# Reading the interface between a minibinder and an RNA methyltransferase

A tryptophan presents its broad ring from one helix of our target, ribosomal RNA small subunit methyltransferase G from Desulfovibrionales. From there, the site runs across a neighboring helix to a pair of strands.

Here is the target: MNSFPDAREIAVRAQGLGRVLTDDQARLLSVYLGLLVKWNSRMNLVGPATWTEILDTLIQDSWHLADLLQTLAPQPAQTLDLGAGAGLPGIPLRVFWQQGDYYLVEPRQKRAIFMEQAVAHMKLPRTRVICARMEALPPARREAGLIVSRAFMPWQKLLVAVKGCLAPQGRVLVMSNETSADTVDGYSLEQVRDYTVAGKKRYFRLFVLGGHDF

And here is our starting binder, 64 residues long: SEEYNLIFLKSVIERYSKLVDTGYELLRELMIISLKQNIKNVENSSFRDEEVLEKGRKVLKKLE

Predicted starting complex, target first:
């Protein structure tokens, strides 16, 4: 049996989850899921052990995020994915949404090298890994139109910490299991979007730097 | 775009060359696989640069 999941099986399963994949999208997800499963036993990259569980519980975030990001005007020229880990949501996000330059920021060497292997094998356009802490990012990376984070710190602290990395009117996308109308000084909550994964609600909260609080 | 292949290869060469003597077995395996794929991507592209490819191959040899 092939050690990588069959792209057609991925497409069928995604369709059952409400997502129609192109042949290329299914092929790229086959590569990414195969690499995750291959290395997970030695690296603890993700909680679920099988490609079907990873698809069902983790990959769905990425295609819902792509749907939200596609509606942004203007589309960001530069996106930072902070605390990118094994590349979730970022690497599968780039299967569905390929606007601008996308930087996967991750200080841990093994995770960064895993992502470099995945990005190179998938040939994801305009997608790069930066093995560094966010505080060590060079000036060129401090003008982001979008920052994405899967909660590697409390969201209020995140918004404060990333302010210096944002372009004017830059946005921060926070992924969470709870919703709130709260914000942090200097930001407006522009949008909240909910979606359902495995029977549980999840939320995207989109904050804009320099927006109105009123 | 194929020019990103060369940018990626330059990046991994720079970082992996600093890790050759300090890597553990698992990290070394990952660097070898990643570097091989990045070299292949540039070899197969119109933005081929023989000096960068030679640097990549030297780092790969030290890892192996």
């Amino acid at each position: 049996m092939n050690s990588f999941p069959d792209a057609r099986e991925i497409a069928v399963r995604a369709q059952g989850l409400g997502r129609v994949l192109t042949d290329d999208q299914a092929r790229l997800l086959s590569v990414y899921l195969g690499l995750l499963v291959k290395w997970n036993s030695r690296m603890n990259l993700v909680g679920p052990a099988t490609w079907t569980e990873i698809l069902d519980t983790l990959i769905q975030d990425s295609w819902h995020l792509a749907d939200l990001l596609q509606t942004l005007a203007p589309q960001p020229a530069q996106t930072l994915d902070l605390g990118a880990g094994a590349g979730l949501p970022g690497i599968p996000l780039r299967v569905f949404w390929q606007q601008g330059d996308y930087y996967l920021v991750e200080p841990r060497q093994k995770r960064a090298i895993f992502m470099e292997q995945a990005v190179a094998h998938m040939k994801l356009p305009r997608t790069r890994v930066i093995c560094a802490r966010m505080e060590a990012l060079p000036p060129a990376r401090r003008e982001a139109g979008l920052i994405v984070s899967r909660a590697f710190m409390p969201w209020q602290k995140l918004l404060v910490a990333v302010k210096g990395c944002l372009a004017p009117q830059g946005r921060v996308l926070v992924m969470s299991n709870e919703t709130s109308a709260d914000t942090v000084d200097g930001y407006s909550l522009e949008q909240v979007r909910d979606y359902t994964v495995a029977g549980k609600k999840r939320y995207f909260r989109l904050f804009v730097l320099g927006g109105h609080d009123f | 775009s194929e020019e990103y292949n060369l940018i990626f290869l330059k990046s991994v060469i720079e970082r992996y060359s600093k890790l050759v003597d300090t890597g553990y077995e698992l990290l070394r395996e990952l660097m070898i696989i990643s570097l091989k794929q990045n070299i292949k991507n540039v070899e197969n592209s119109s933005f081929r640069d023989e000096e960068v490819l030679e640097k990549g191959r030297k780092v790969l040899k030290k890892l192996e």

Every structure and outcome you will meet is computed, with a prediction rather than an experiment deciding each comparison. We judge each candidate against the baseline, the best design so far.

## Candidate 1: S34Q

Binding after S34Q is predicted to be far weaker. Ser34, on the binder's second helix, rests against the target's Gln117. The mutant cannot be placed reliably, so we can only suspect that glutamine needs too much room. We keep serine.

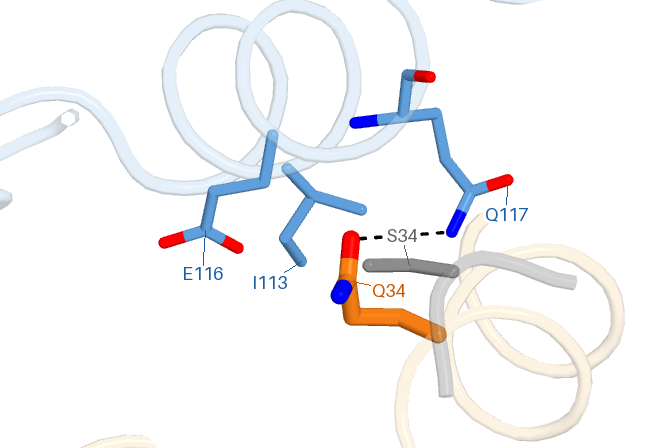
S34Q, with the old side chain gray, the new one orange, and target residues Ile113, Glu116 and Gln117 blue. Here and below, any dashes link polar atoms that lie close in one sampled model; some don't hold up in repeat predictions, and the text doesn't count them.

## Candidate 2: L19V

We evaluate L19V, which hurts predicted binding badly. Leu19, on the binder's first helix, touches the target's Gln109, and the mutant has no trustworthy bound arrangement. Valine's shorter reach or poorer fit in a helix might be responsible. Leucine stays.

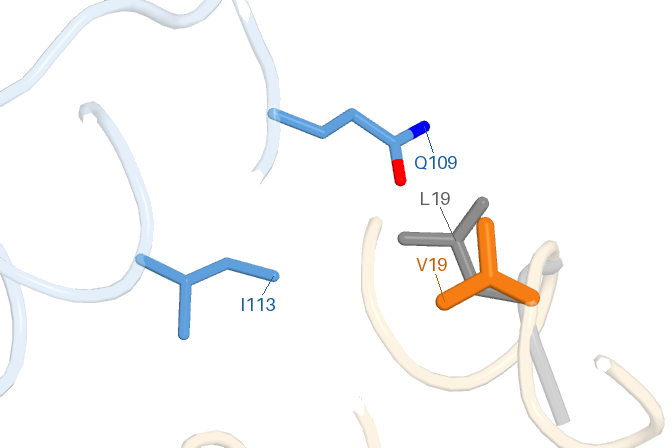
L19V beside target residues Gln109 and Ile113.

## Candidate 3: Y4F

The Y4F mutation seems to hurt modelled binding severely. On the binder's first helix, Tyr4 lies against the target's Arg126 and hydrogen-bonds to both it and Asp101. Phenylalanine lacks the hydroxyl, so polarity may matter here, though the mutant's placement is too uncertain to tell. We retain tyrosine.

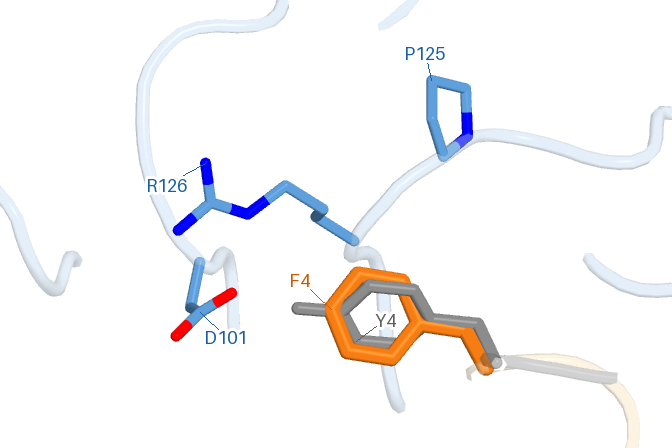
Y4F laid onto the earlier design's pose, with target residues Asp101, Pro125 and Arg126.

## Candidate 4: Y24D

Binding after Y24D is predicted to be stronger. Tyr24, in a binder loop, has no lasting partner, whereas aspartate forms a salt bridge with the target's Lys110. That pairing plausibly secures this end of the interface, where the binder's Glu29 now meets the target's tryptophan, Trp39, and binder Leu30 reaches Lys110. Although Tyr4 loses its bond to the target's Asp101, this becomes our baseline.

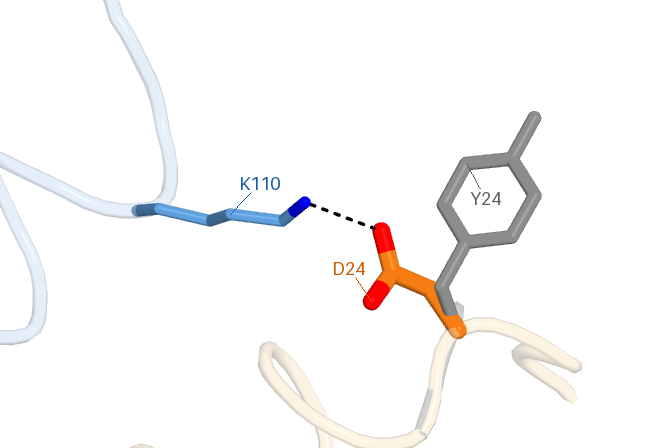
Y24D beside the target's Lys110.

## Candidate 5: Q37E

We evaluate Q37E, which neither helps nor hurts predicted binding appreciably. Gln37, on the binder's second helix, contacts the target's Ala120 and His121 and hydrogen-bonds to the histidine. Similarly shaped glutamate keeps the packing without the bond, suggesting that this bond is dispensable. The baseline stands.

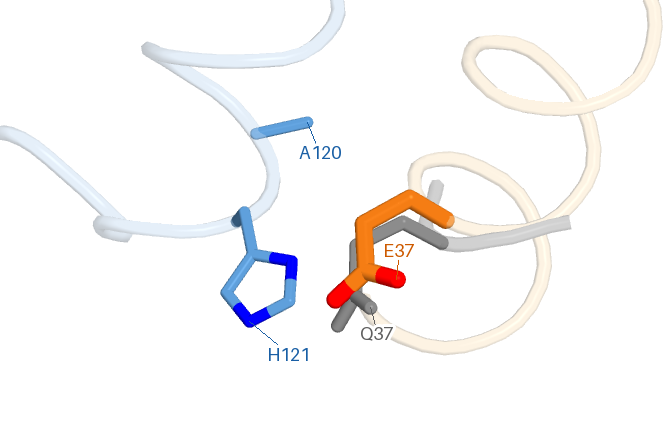
Q37E with target residues Ala120 and His121.

## Candidate 6: Y4E

The Y4E mutation seems to do little to computed binding. In this baseline, the binder's Tyr4 simply leans on the target's Arg126. Glutamate keeps that contact, touches neighboring Pro125 and hydrogen-bonds to the Arg126 backbone. Recalling phenylalanine, tried on an earlier baseline, we might infer that polarity matters more than the ring. We continue with tyrosine.

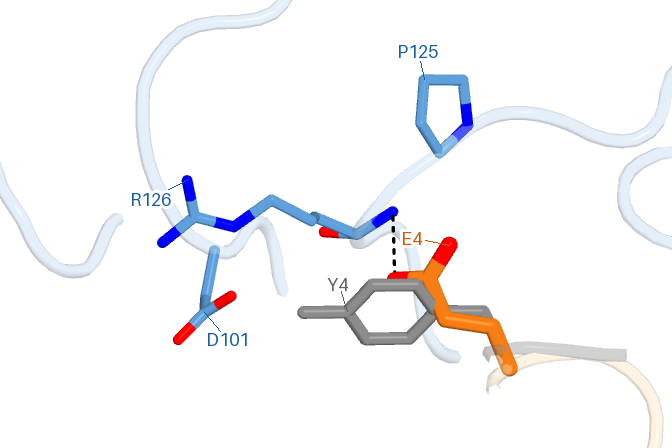
Y4E near target residues Asp101, Pro125 and Arg126.

## Candidate 7: N41W

Binding after N41W is expected to be weaker. Asn41, on the binder's second helix, hydrogen-bonds to the target's Ala120 backbone and touches Lys123. Tryptophan trades these for packing against Ala120 and His121, while the binder's Tyr4 and Phe8 change partners. The bulky ring may be nudging the whole binder aside. Asparagine stays.

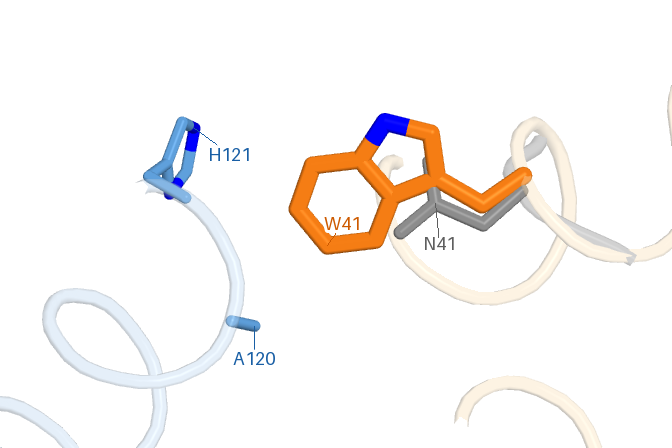
N41W with target residues Ala120 and His121, the old binder laid onto the new pose.

## Candidate 8: I7R

We evaluate I7R, which leaves predicted binding about where it was. Ile7, on the binder's first helix, only grazes the target's Arg128, and the new arginine finds no consistent partner. Apparently there is little to lose here. The baseline is unchanged.

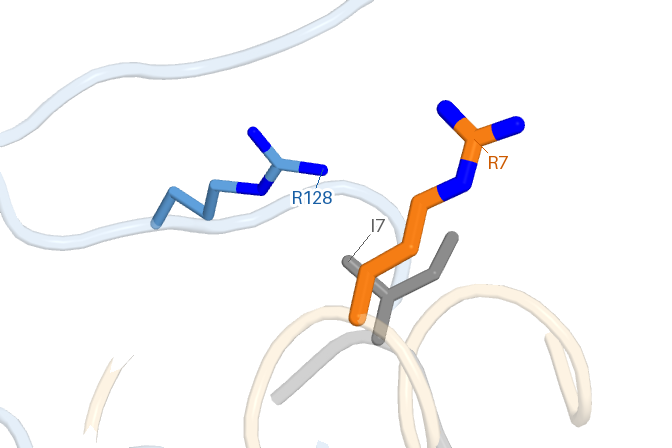
I7R beside the target's Arg128.

## Candidate 9: V12N

The V12N mutation seems to hurt modelled binding. Val12, on the binder's first helix, sits against the target's Glu116. Asparagine gives up that contact, and the binder's Tyr4 and Phe8 again shift partners. A small nonpolar group probably helps seat this helix, since even glutamate offers carbon atoms to lean on. We keep valine.

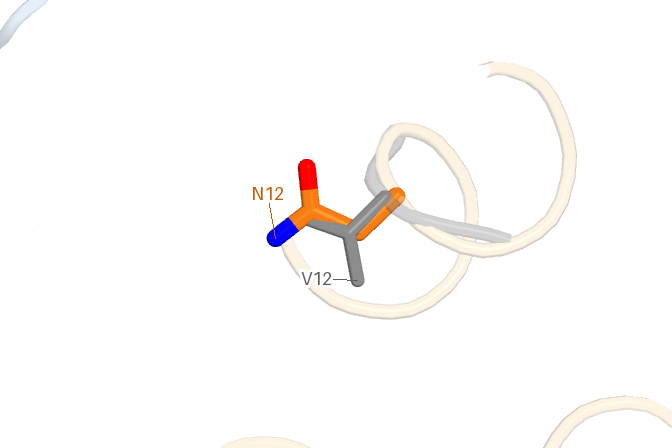
V12N with the old binder laid onto the new pose and no target residue near enough to draw.

## Candidate 10: S1F

Binding after S1F is predicted to be about the same. At the binder's amino terminus, neither serine nor phenylalanine holds on to the target, so the added hydrophobic surface presumably goes unused. Serine remains.

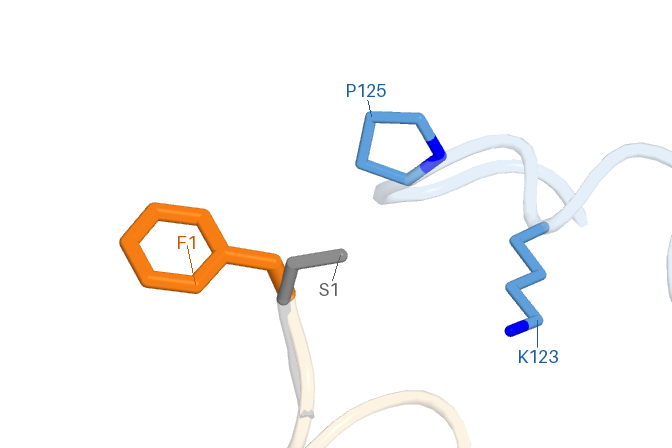
S1F with target residues Lys123 and Pro125.

## Candidate 11: F8N

We evaluate F8N, which helps predicted binding. Phe8, on the binder's first helix, presses against the target's Val119, Thr127 and Arg128. Asparagine instead hydrogen-bonds to the Thr127 backbone, while binder Tyr4 regains its bond to target Asp101 and reaches Arg128. Either the new bonding or the reduced bulk could help the helix settle against the strands. We carry F8N forward.

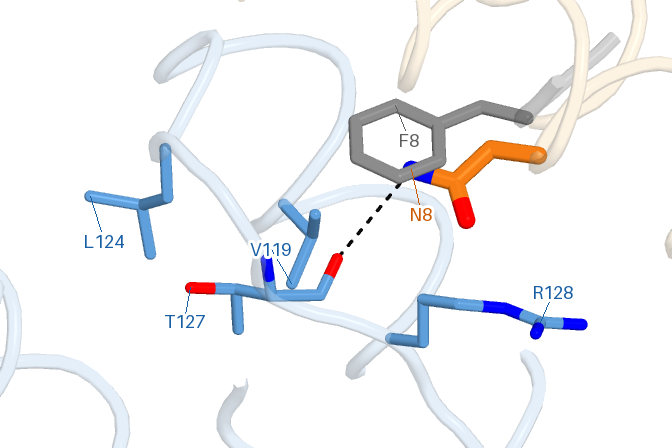
F8N among target residues Val119, Leu124, Thr127 and Arg128.

## Candidate 12: N8L

The N8L mutation seems to make little difference to computed binding. The binder's Asn8 bonds to the target's Thr127 backbone, whereas leucine rests against Arg128. Notice what this suggests: if leucine does as well without that bond, the earlier gain may owe more to removing the bulky ring. We stay with asparagine.

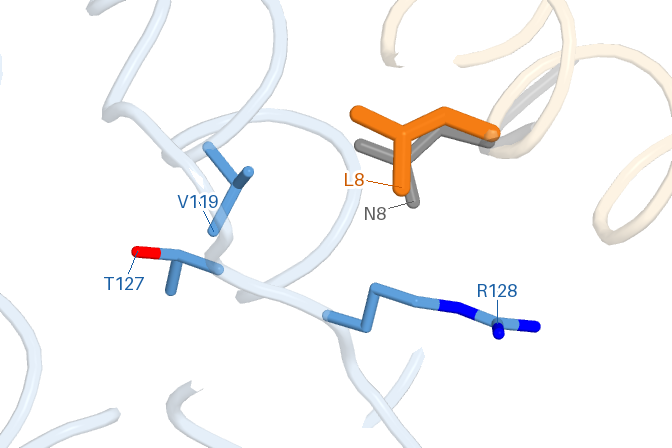
N8L with target residues Val119, Thr127 and Arg128.

## Candidate 13: Y16W

Binding after Y16W is predicted to be much weaker. Tyr16, on the binder's first helix, lies across the target's Ile113 and Glu116 and hydrogen-bonds to the glutamate. Tryptophan keeps the packing but loses the bond, and the binder's Asn8 and Val12 lose their contacts too. The larger ring may dislodge this helix. Tyrosine stays.

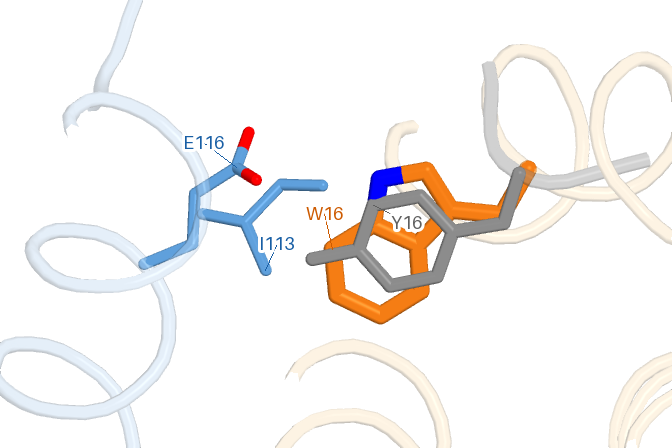
Y16W beside target residues Ile113 and Glu116.

## Candidate 14: Y16R

We evaluate Y16R, which greatly hurts predicted binding. Arginine still touches the target's Ile113 and replaces tyrosine's hydrogen bond to Glu116 with a salt bridge. Yet the binder's Asn8 and Val12 again disengage, and its Arg15 loses a hydrogen bond to target Gln109. Complementary charge apparently cannot replace tyrosine's particular shape and hydroxyl. The baseline holds.

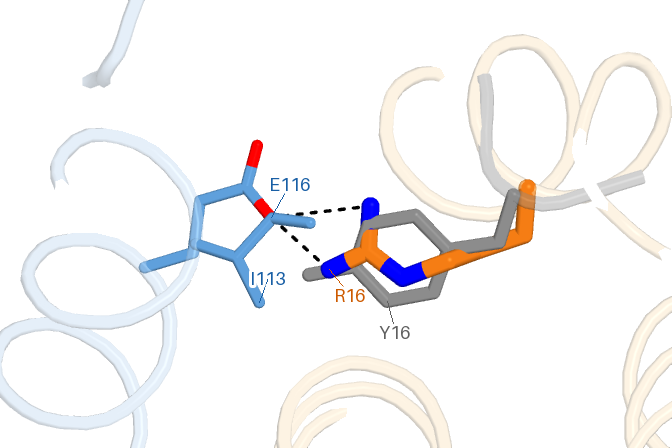
Y16R beside target residues Ile113 and Glu116.

## Candidate 15: I33Y

The I33Y mutation seems to do next to nothing for modelled binding. Ile33, on the binder's second helix, contacts the target's Trp39 and Gln117. Tyrosine keeps these and extends to Leu35, Lys38 and His121. The contacts do not explain why the wider footprint brings no gain. We keep isoleucine.

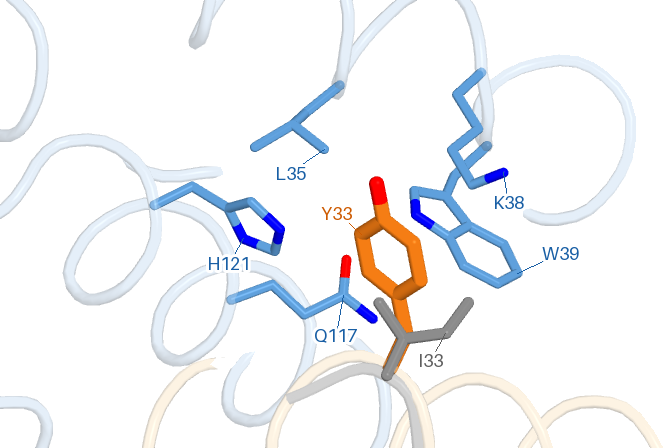
I33Y among target residues Leu35, Lys38, Trp39, Gln117 and His121.

## Candidate 16: L30Y

Binding after L30Y is expected to be far weaker. Leu30, on the binder's second helix, nestles among the target's Trp39, Met43, Lys110 and Ile113. Tyrosine loses the Lys110 contact, and binder Leu26 comes away from Trp39. This largely hydrophobic pocket probably has trouble accommodating a longer side chain with a polar tip. Leucine stays.

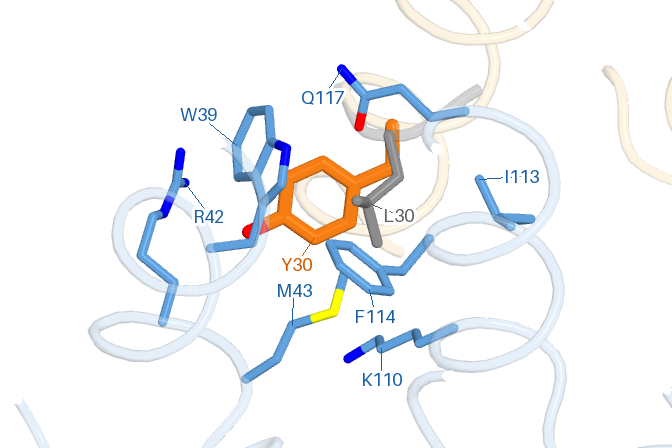
L30Y amid target residues including Trp39, Met43, Lys110 and Ile113.

## What this target wants

Our best design combines Y24D and F8N, and its predicted binding is far stronger than that of the start.

Here is its sequence: SEEYNLINLKSVIERYSKLVDTGDELLRELMIISLKQNIKNVENSSFRDEEVLEKGRKVLKKLE

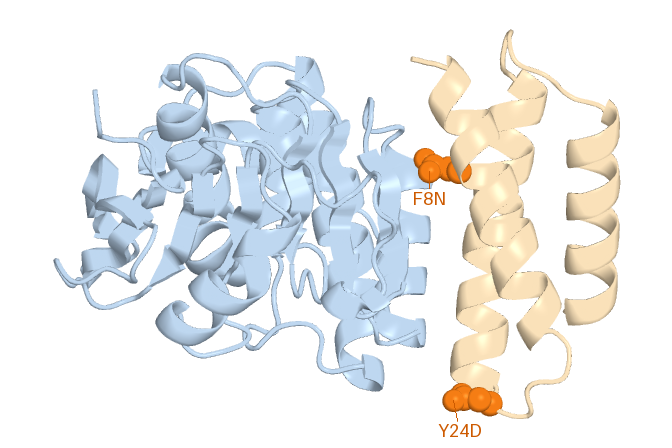
The final complex, with the target pale blue, the binder pale orange, and the side chains changed by Y24D and F8N as orange spheres.

So what do the predictions favor? Around the target's Trp39 and Ile113, they favor a hydrophobic binder face built from Leu26, Leu27, Leu30, Met31 and Ile33, with a small serine alongside at 34. On the binder's first helix, they favor leucine at 19, plus valine at 12 and tyrosine at 16 against the target's Glu116.

Around that core, they favor aspartate at binder position 24, opposite the target's Lys110, and asparagine at 41, bonding to the target's backbone. Binder position 8 appears to suit a medium-sized side chain, and position 4 one that can hydrogen-bond. The binder's Arg15 and Glu29 form salt bridges with the target's Glu116 and Arg42, though no candidate tests their importance.

Binder positions 1, 7, 33 and 37 tolerate the mutations we have seen. The predictions argue against extra bulk at 30, 34 and 41, phenylalanine at 4 or 8, asparagine at 12, valine at 19, and tryptophan or arginine at 16.